# A helical minibinder against a putative esterase

## The starting design and how it sits

We begin with a 90-residue minibinder that lays its first helix across a putative esterase from the Terrabacteria group.

The target: MLIGMKLDPTQLERETLMKTLGIEILEASPQKVVAAMEVTPRLHQPFGYLHGGASVALAETVASIGAYLGAPEGYTSFGMEINANHLRPVQAGRVVATGVPLHSGRTTAVWNIEIRDEAGRLVCVSRCTLAITPLR

The starting design: SAEAALEAEKERVAHKAQKLFVALYFATPKSMKKAKQEAVEAYPKVLKDLRDNPEKTPQQILKEMQDALKKAAKDNGFKLEEAMEAFINQ

Co-folded model of the target and the binder:
Amino acid sequence: MLIGMKLDPTQLERETLMKTLGIEILEASPQKVVAAMEVTPRLHQPFGYLHGGASVALAETVASIGAYLGAPEGYTSFGMEINANHLRPVQAGRVVATGVPLHSGRTTAVWNIEIRDEAGRLVCVSRCTLAITPLR
Amino acid sequence: SAEAALEAEKERVAHKAQKLFVALYFATPKSMKKAKQEAVEAYPKVLKDLRDNPEKTPQQILKEMQDALKKAAKDNGFKLEEAMEAFINQ
């Protein structure tokens, strides 16, 4: 019996937070995930700057994909904690998140995510911890 | 036992196929509609072959998926990033 994490491909076409925020994955592997989003007014906080929560959602998306791809055979991952430091305000343009694993253990993974603007300046740094759990 | 080992290998292959599908589906935005469709179709085929095709080993089924996905990328003019190509071949 092939059980556990059976994925229905049509679920990936659903309206999701990634689609709502306009998150586009540019690169995905166990060793590196790159994603981007366009900073538009729908992503602004009330004073017209990229909402910190949108940056966190981008970072979590990156970490979740990477840890899932990097989990050992017979295992999957679930997010446990994310933190972020917002270092530069952004009003417009594209931001790019790059995530790499800092730790790939038997029971935990830790990813580091850096979000940069079009000039390459650091907008946000984030660290995300994910639980690595057996399938089923 | 040999039966238990076979079932474990089928589960391993199913899990790898799912990861390949997820990676390619996400890494093929906007301009890659046909490549995404081929990835969407490749994963269920692996699951069906693992269940129903006694003439192929799980490793053969996985290799067929890997080959099909690489061919689809080439046929659609999409060059896989080096890390992704290594992941597919792992």

All structures and outcomes here are computed predictions, so experiments might tell a different story.

Along binder helix 1, Gln18, Lys19, Val22 and Ala23 gather around target Tyr68 and Leu69. Binder Phe21 and Tyr25 cover the target's stretch from Leu7 to Glu13. Helix 2 lies beside target Pro9, while helix 4 and a nearby loop face target Glu27 to Pro30. We make each edit on the best design so far and carry it forward only if it ranks better.

## The middle of helix 1

Our first edit is Lys19Trp, and the variant ranks worse. The lysine lies against target Tyr68 and Leu69 and hydrogen-bonds to the backbone of target Ala71. The tryptophan variant cannot be placed reliably, so we can only infer that a rigid ring is a poor substitute for a slender chain with a polar tip. Lys19 stays.

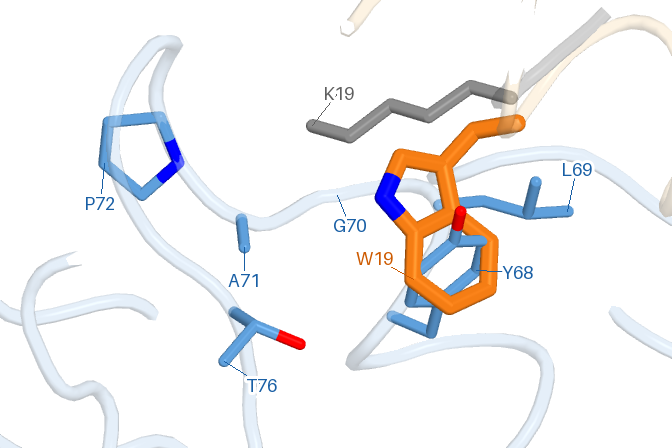
Lys19Trp is laid onto the earlier pose, with the old side chain gray, the new one orange, and target residues including Tyr68, Leu69 and Ala71 blue. Throughout, dashed lines are the polar contacts of just the one model drawn; the discussion ignores those that don't recur across predictions.

## Helix 4 and the neighbouring loop

With Met84Phe, the ranking is about the same. The methionine rests on target Ala28, but the pose with phenylalanine is uncertain, so contacts cannot explain the tie.

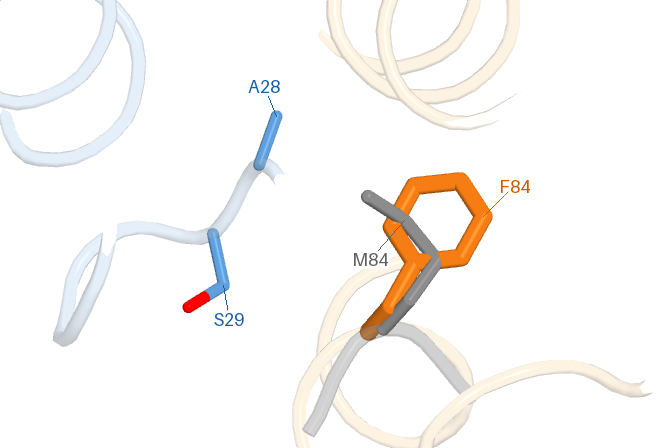
Met84Phe is shown beside target Ala28 and Ser29.

Next door, Ala83Asn ranks better. Alanine only grazes target Ser29, and asparagine extends that faint contact to target Gln31 and Lys32. Elsewhere, binder His15 gains a hydrogen bond to the backbone of target Gly74, while binder Arg12 loses its salt bridge to target Glu73. An amide may suit this polar edge, though such light contacts hardly settle the cause. We carry Asn83 forward.

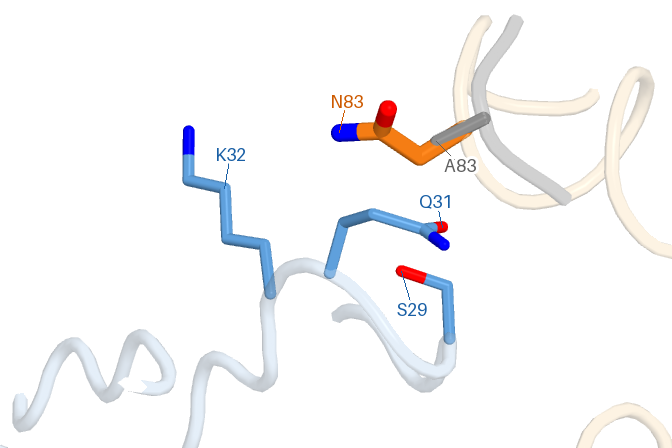
Ala83Asn is shown with target Ser29, Gln31 and Lys32.

In the loop, Glu81Thr makes the modelled interaction far stronger. The glutamate sits against target Glu27, negative charge beside negative charge. Threonine keeps the contact and forms a hydrogen bond with that same residue, although binder Phe26 loses touch with target Leu12. Trading repulsion for a hydrogen bond is the likely explanation, but we cannot separate the two effects. Thr81 joins the design.

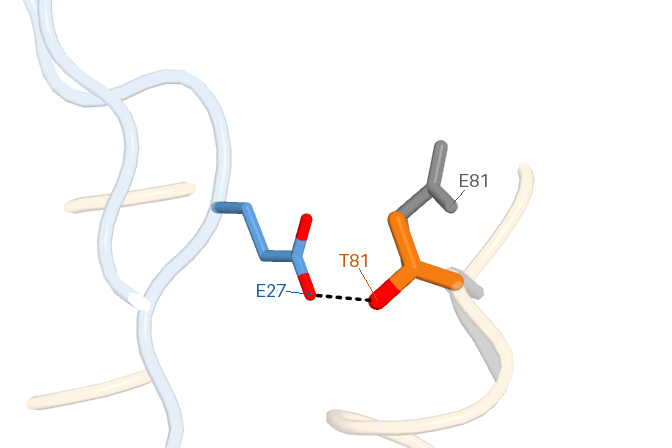
Glu81Thr is shown next to target Glu27.

## Along helix 1

Lys16Arg leaves the ranking essentially unchanged. Either positive side chain only brushes target Glu73. Binder His15 gains contact with target Gly74, and binder Lys19 a hydrogen bond to the backbone of target Pro72, without evident benefit.

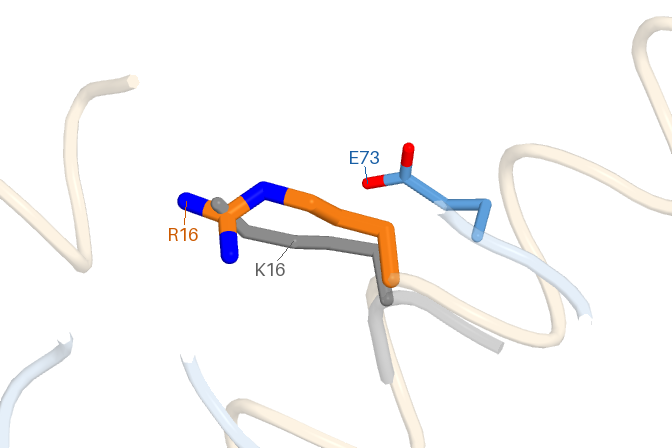
Lys16Arg is shown near target Glu73.

His15Tyr ranks level with the best design so far. Histidine touches target Leu135 and hydrogen-bonds to the backbone of target Gly74. Tyrosine gives up that bond but spreads over target Met5, Glu73, Gly74 and Leu135, so broader contact may make up for the loss. We keep histidine.

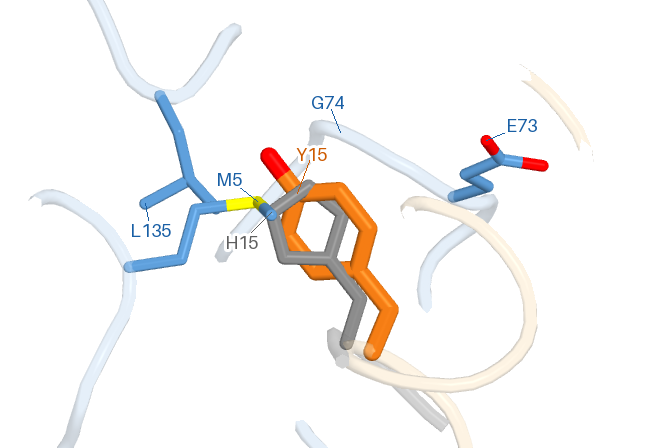
His15Tyr is shown among target Met5, Glu73, Gly74 and Leu135.

Further along, Phe26Leu strengthens the modelled interaction. Phenylalanine meets a hydrophobic patch made of target Met18, Ile25 and Ile65, and leucine retains the isoleucines. New contacts also appear between binder His15 and target Gly74, and between binder Leu47 and target Lys6. Perhaps the smaller hydrophobic side chain lets the binder settle more comfortably. Leu26 is carried forward.

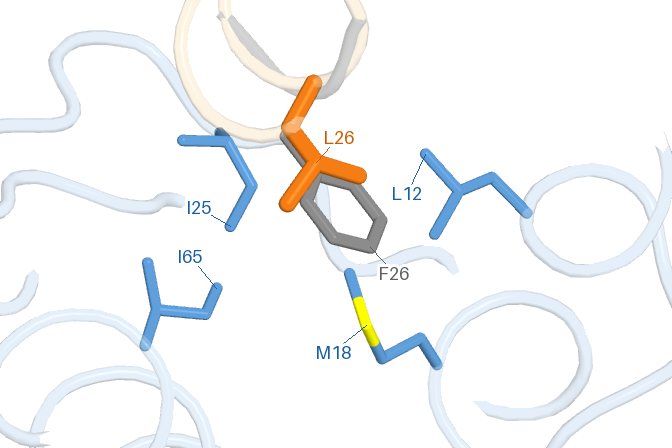
Phe26Leu is shown with target Leu12, Met18, Ile25 and Ile65.

On this new background we see Lys16Arg again, and it ranks about the same. Here the lysine has no lasting contact, whereas arginine leans on target Glu73. The charges are complementary, but no salt bridge appears, which may be why the touch adds little.

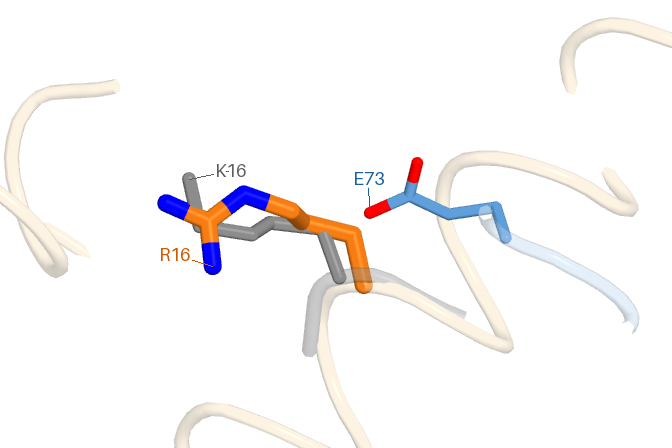
Lys16Arg is shown beside target Glu73.

Glu11Gly makes no clear difference to the ranking. Glutamate skims target Leu2, and glycine skims target Glu73. Other contacts shuffle: for example, binder His15 moves its backbone hydrogen bond from target Gly74 to Ala71, and binder Lys19 gains one to the backbone of target Tyr68, while binder Arg12 leaves target Glu73. These changes may offset one another. Glu11 remains.

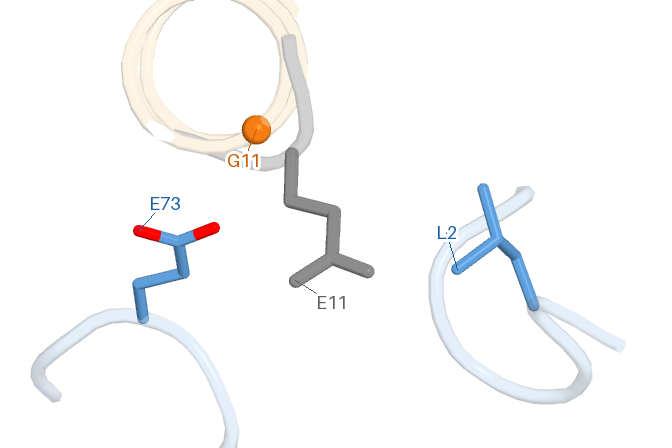
Glu11Gly is shown with target Leu2 and Glu73.

At the centre of the interface, Val22Phe leaves the modelled interaction about as strong as before. Valine contacts target Tyr68, while phenylalanine also reaches target Ile3, Leu7, Leu12 and Ile65. Binder Gln18 and Lys19 gain hydrogen bonds to the target backbone, and binder Tyr43 loses contact with target Leu7. You might expect a gain from all this, and the contacts do not explain its absence. We stay with valine.

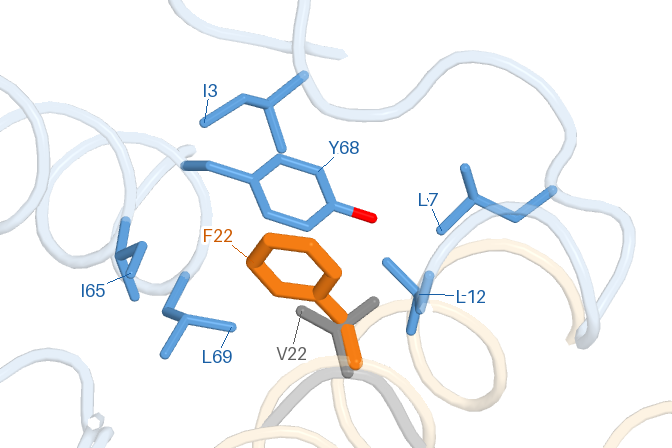
Val22Phe is shown among target Ile3, Leu7, Leu12, Ile65, Tyr68 and Leu69.

Near the start of the helix, Ala4Asp ranks no differently. Neither side chain makes steady contact with the target, so the added charge presumably has nothing to act on.

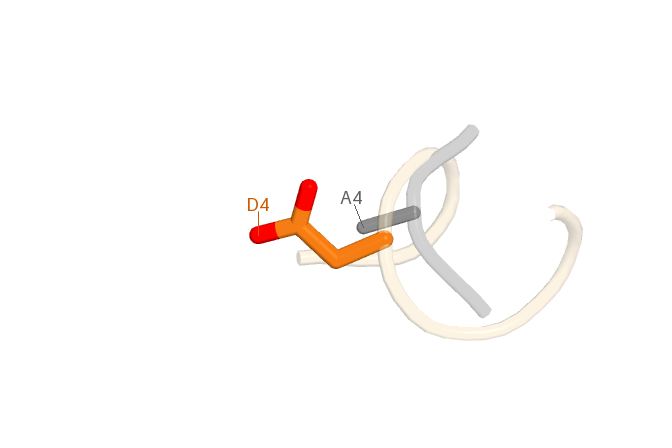
Ala4Asp is shown with no target residue close enough to draw.

## The flanking helices

Back on helix 4, Asn83His ties with the best design so far. By now the asparagine hydrogen-bonds to target Glu27. Histidine exchanges that bond for contact with target Gln31 and Lys32, apparently an even trade between polar side chains. Asn83 stays.

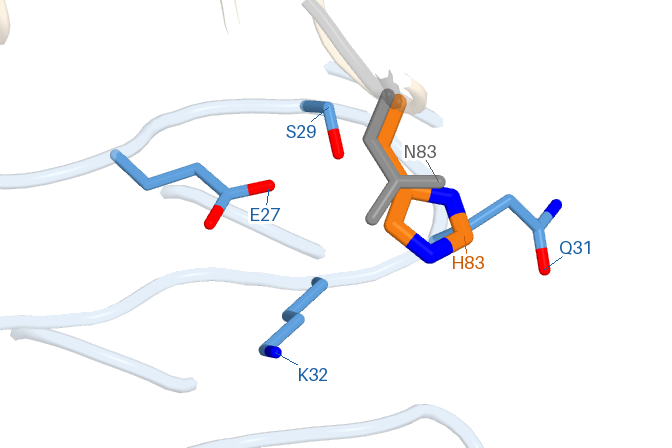
Asn83His is shown with target Glu27, Ser29, Gln31 and Lys32.

On helix 2, the Pro44Leu variant ranks better. The binder's proline at this stage scarcely reaches target Pro9, whereas leucine sits against it. Binder Gln18 also gains a hydrogen bond to the backbone of target Leu7. Leucine offers more nonpolar surface and restores a backbone NH within the helix, and either could contribute. We keep Leu44.

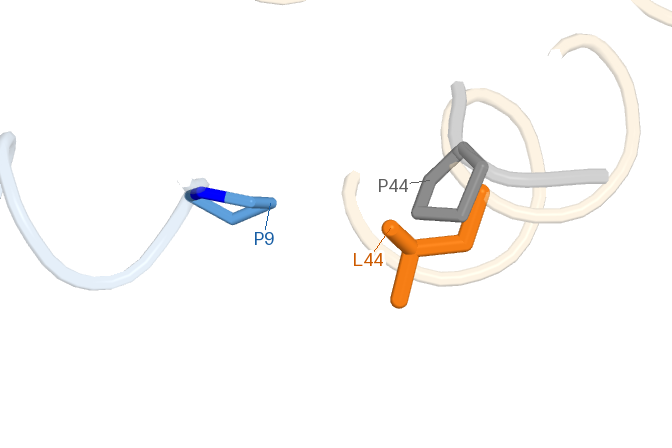
Pro44Leu is shown next to target Pro9.

## The contact face of helix 1

With His15Phe, the ranking holds steady. Both rings touch target Glu73 and Leu135, and phenylalanine replaces the hydrogen bond to target Gly74 with simple contact. Binder Gln18 loses its bond to the backbone of target Leu7. As with tyrosine, another ring seems able to stand in for histidine, which we retain.

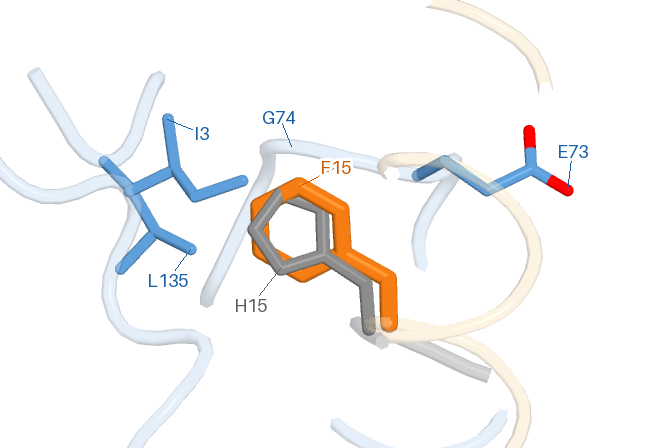
His15Phe is shown with target Ile3, Glu73, Gly74 and Leu135.

Leu26Lys makes the modelled interaction far weaker. Leucine nestles against target Ile25 and Ile65, and the lysine variant yields no dependable pose. A charge is probably costly on this water-repelling patch, a reading consistent with both leucine and phenylalanine fitting there. Leu26 stays.

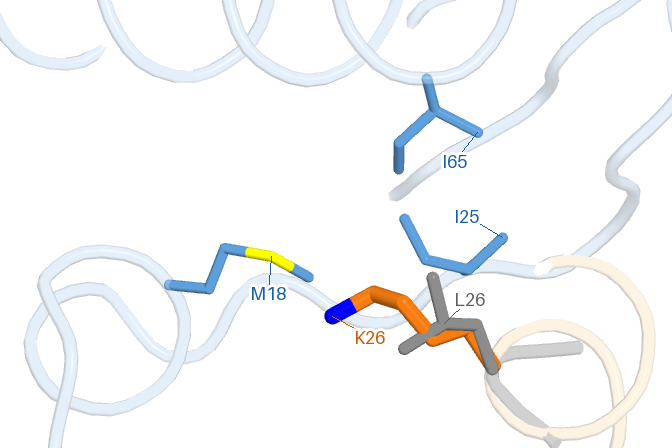
Leu26Lys is laid onto the earlier pose beside target Met18, Ile25 and Ile65.

One residue along, Ala27Phe ranks worse. The binder's alanine lies against target Glu27, while phenylalanine contacts target Leu26 instead. The ring may be too bulky for a close approach to this strand, so the edit's cost could be steric. Alanine remains.

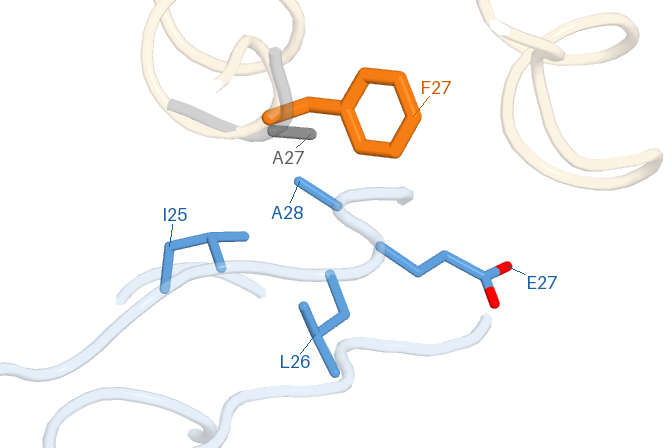
Ala27Phe is shown with target Ile25, Leu26, Glu27 and Ala28.

For Phe21Val, the ranking is much the same. Phenylalanine covers target Leu7, Pro9 and Leu12, while valine only just reaches target Leu7. The contacts do not tell us why that loss is tolerated. We keep Phe21.

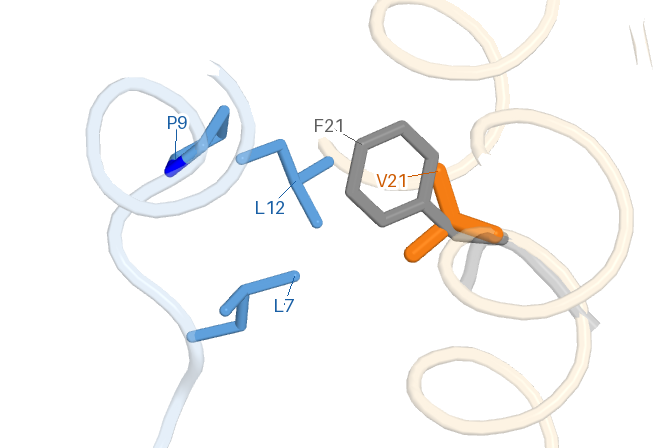
Phe21Val is shown with target Leu7, Pro9 and Leu12.

## The whole interface

The best design overall carries Ala83Asn, Glu81Thr, Phe26Leu and Pro44Leu. It ranks far better than the start, and its interface is predicted with confidence.

Its sequence: SAEAALEAEKERVAHKAQKLFVALYLATPKSMKKAKQEAVEAYLKVLKDLRDNPEKTPQQILKEMQDALKKAAKDNGFKLTENMEAFINQ

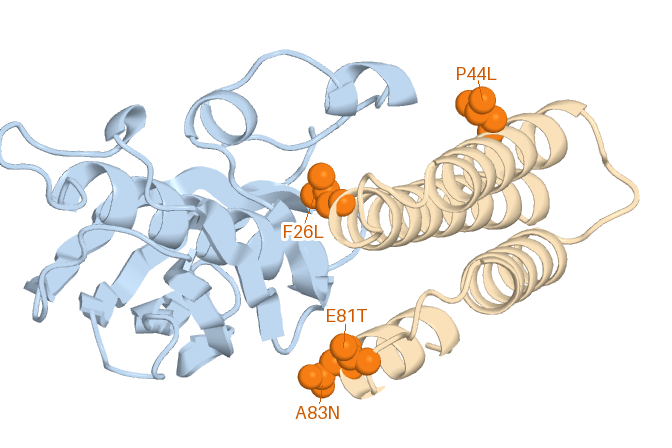
The final complex is shown with the target pale blue, the binder pale orange, and side chains that differ from the start as orange spheres.

So what does this target want from a binder? The predictions favor a helix 1 with Lys19 across target Tyr68 and Leu69, a medium-sized hydrophobic residue at position 26 against target Ile25 and Ile65, and a small one at position 27. Binder Gln18 and Tyr25 supply hydrogen bonds and Phe87 adds nonpolar contact, though no variant tests them.

On the flanks, the predictions favor leucine at binder position 44, facing target Pro9, and neutral polar side chains near target Glu27: threonine at 81, and asparagine or histidine at 83. Binder position 15 accepts several rings, and positions 21 and 22 each take valine or phenylalanine, so extra contact alone need not improve a design. What the predictions disfavor on the binder is a negative charge at 81, lysine at 26, proline at 44, and a bulky ring at 19 or 27.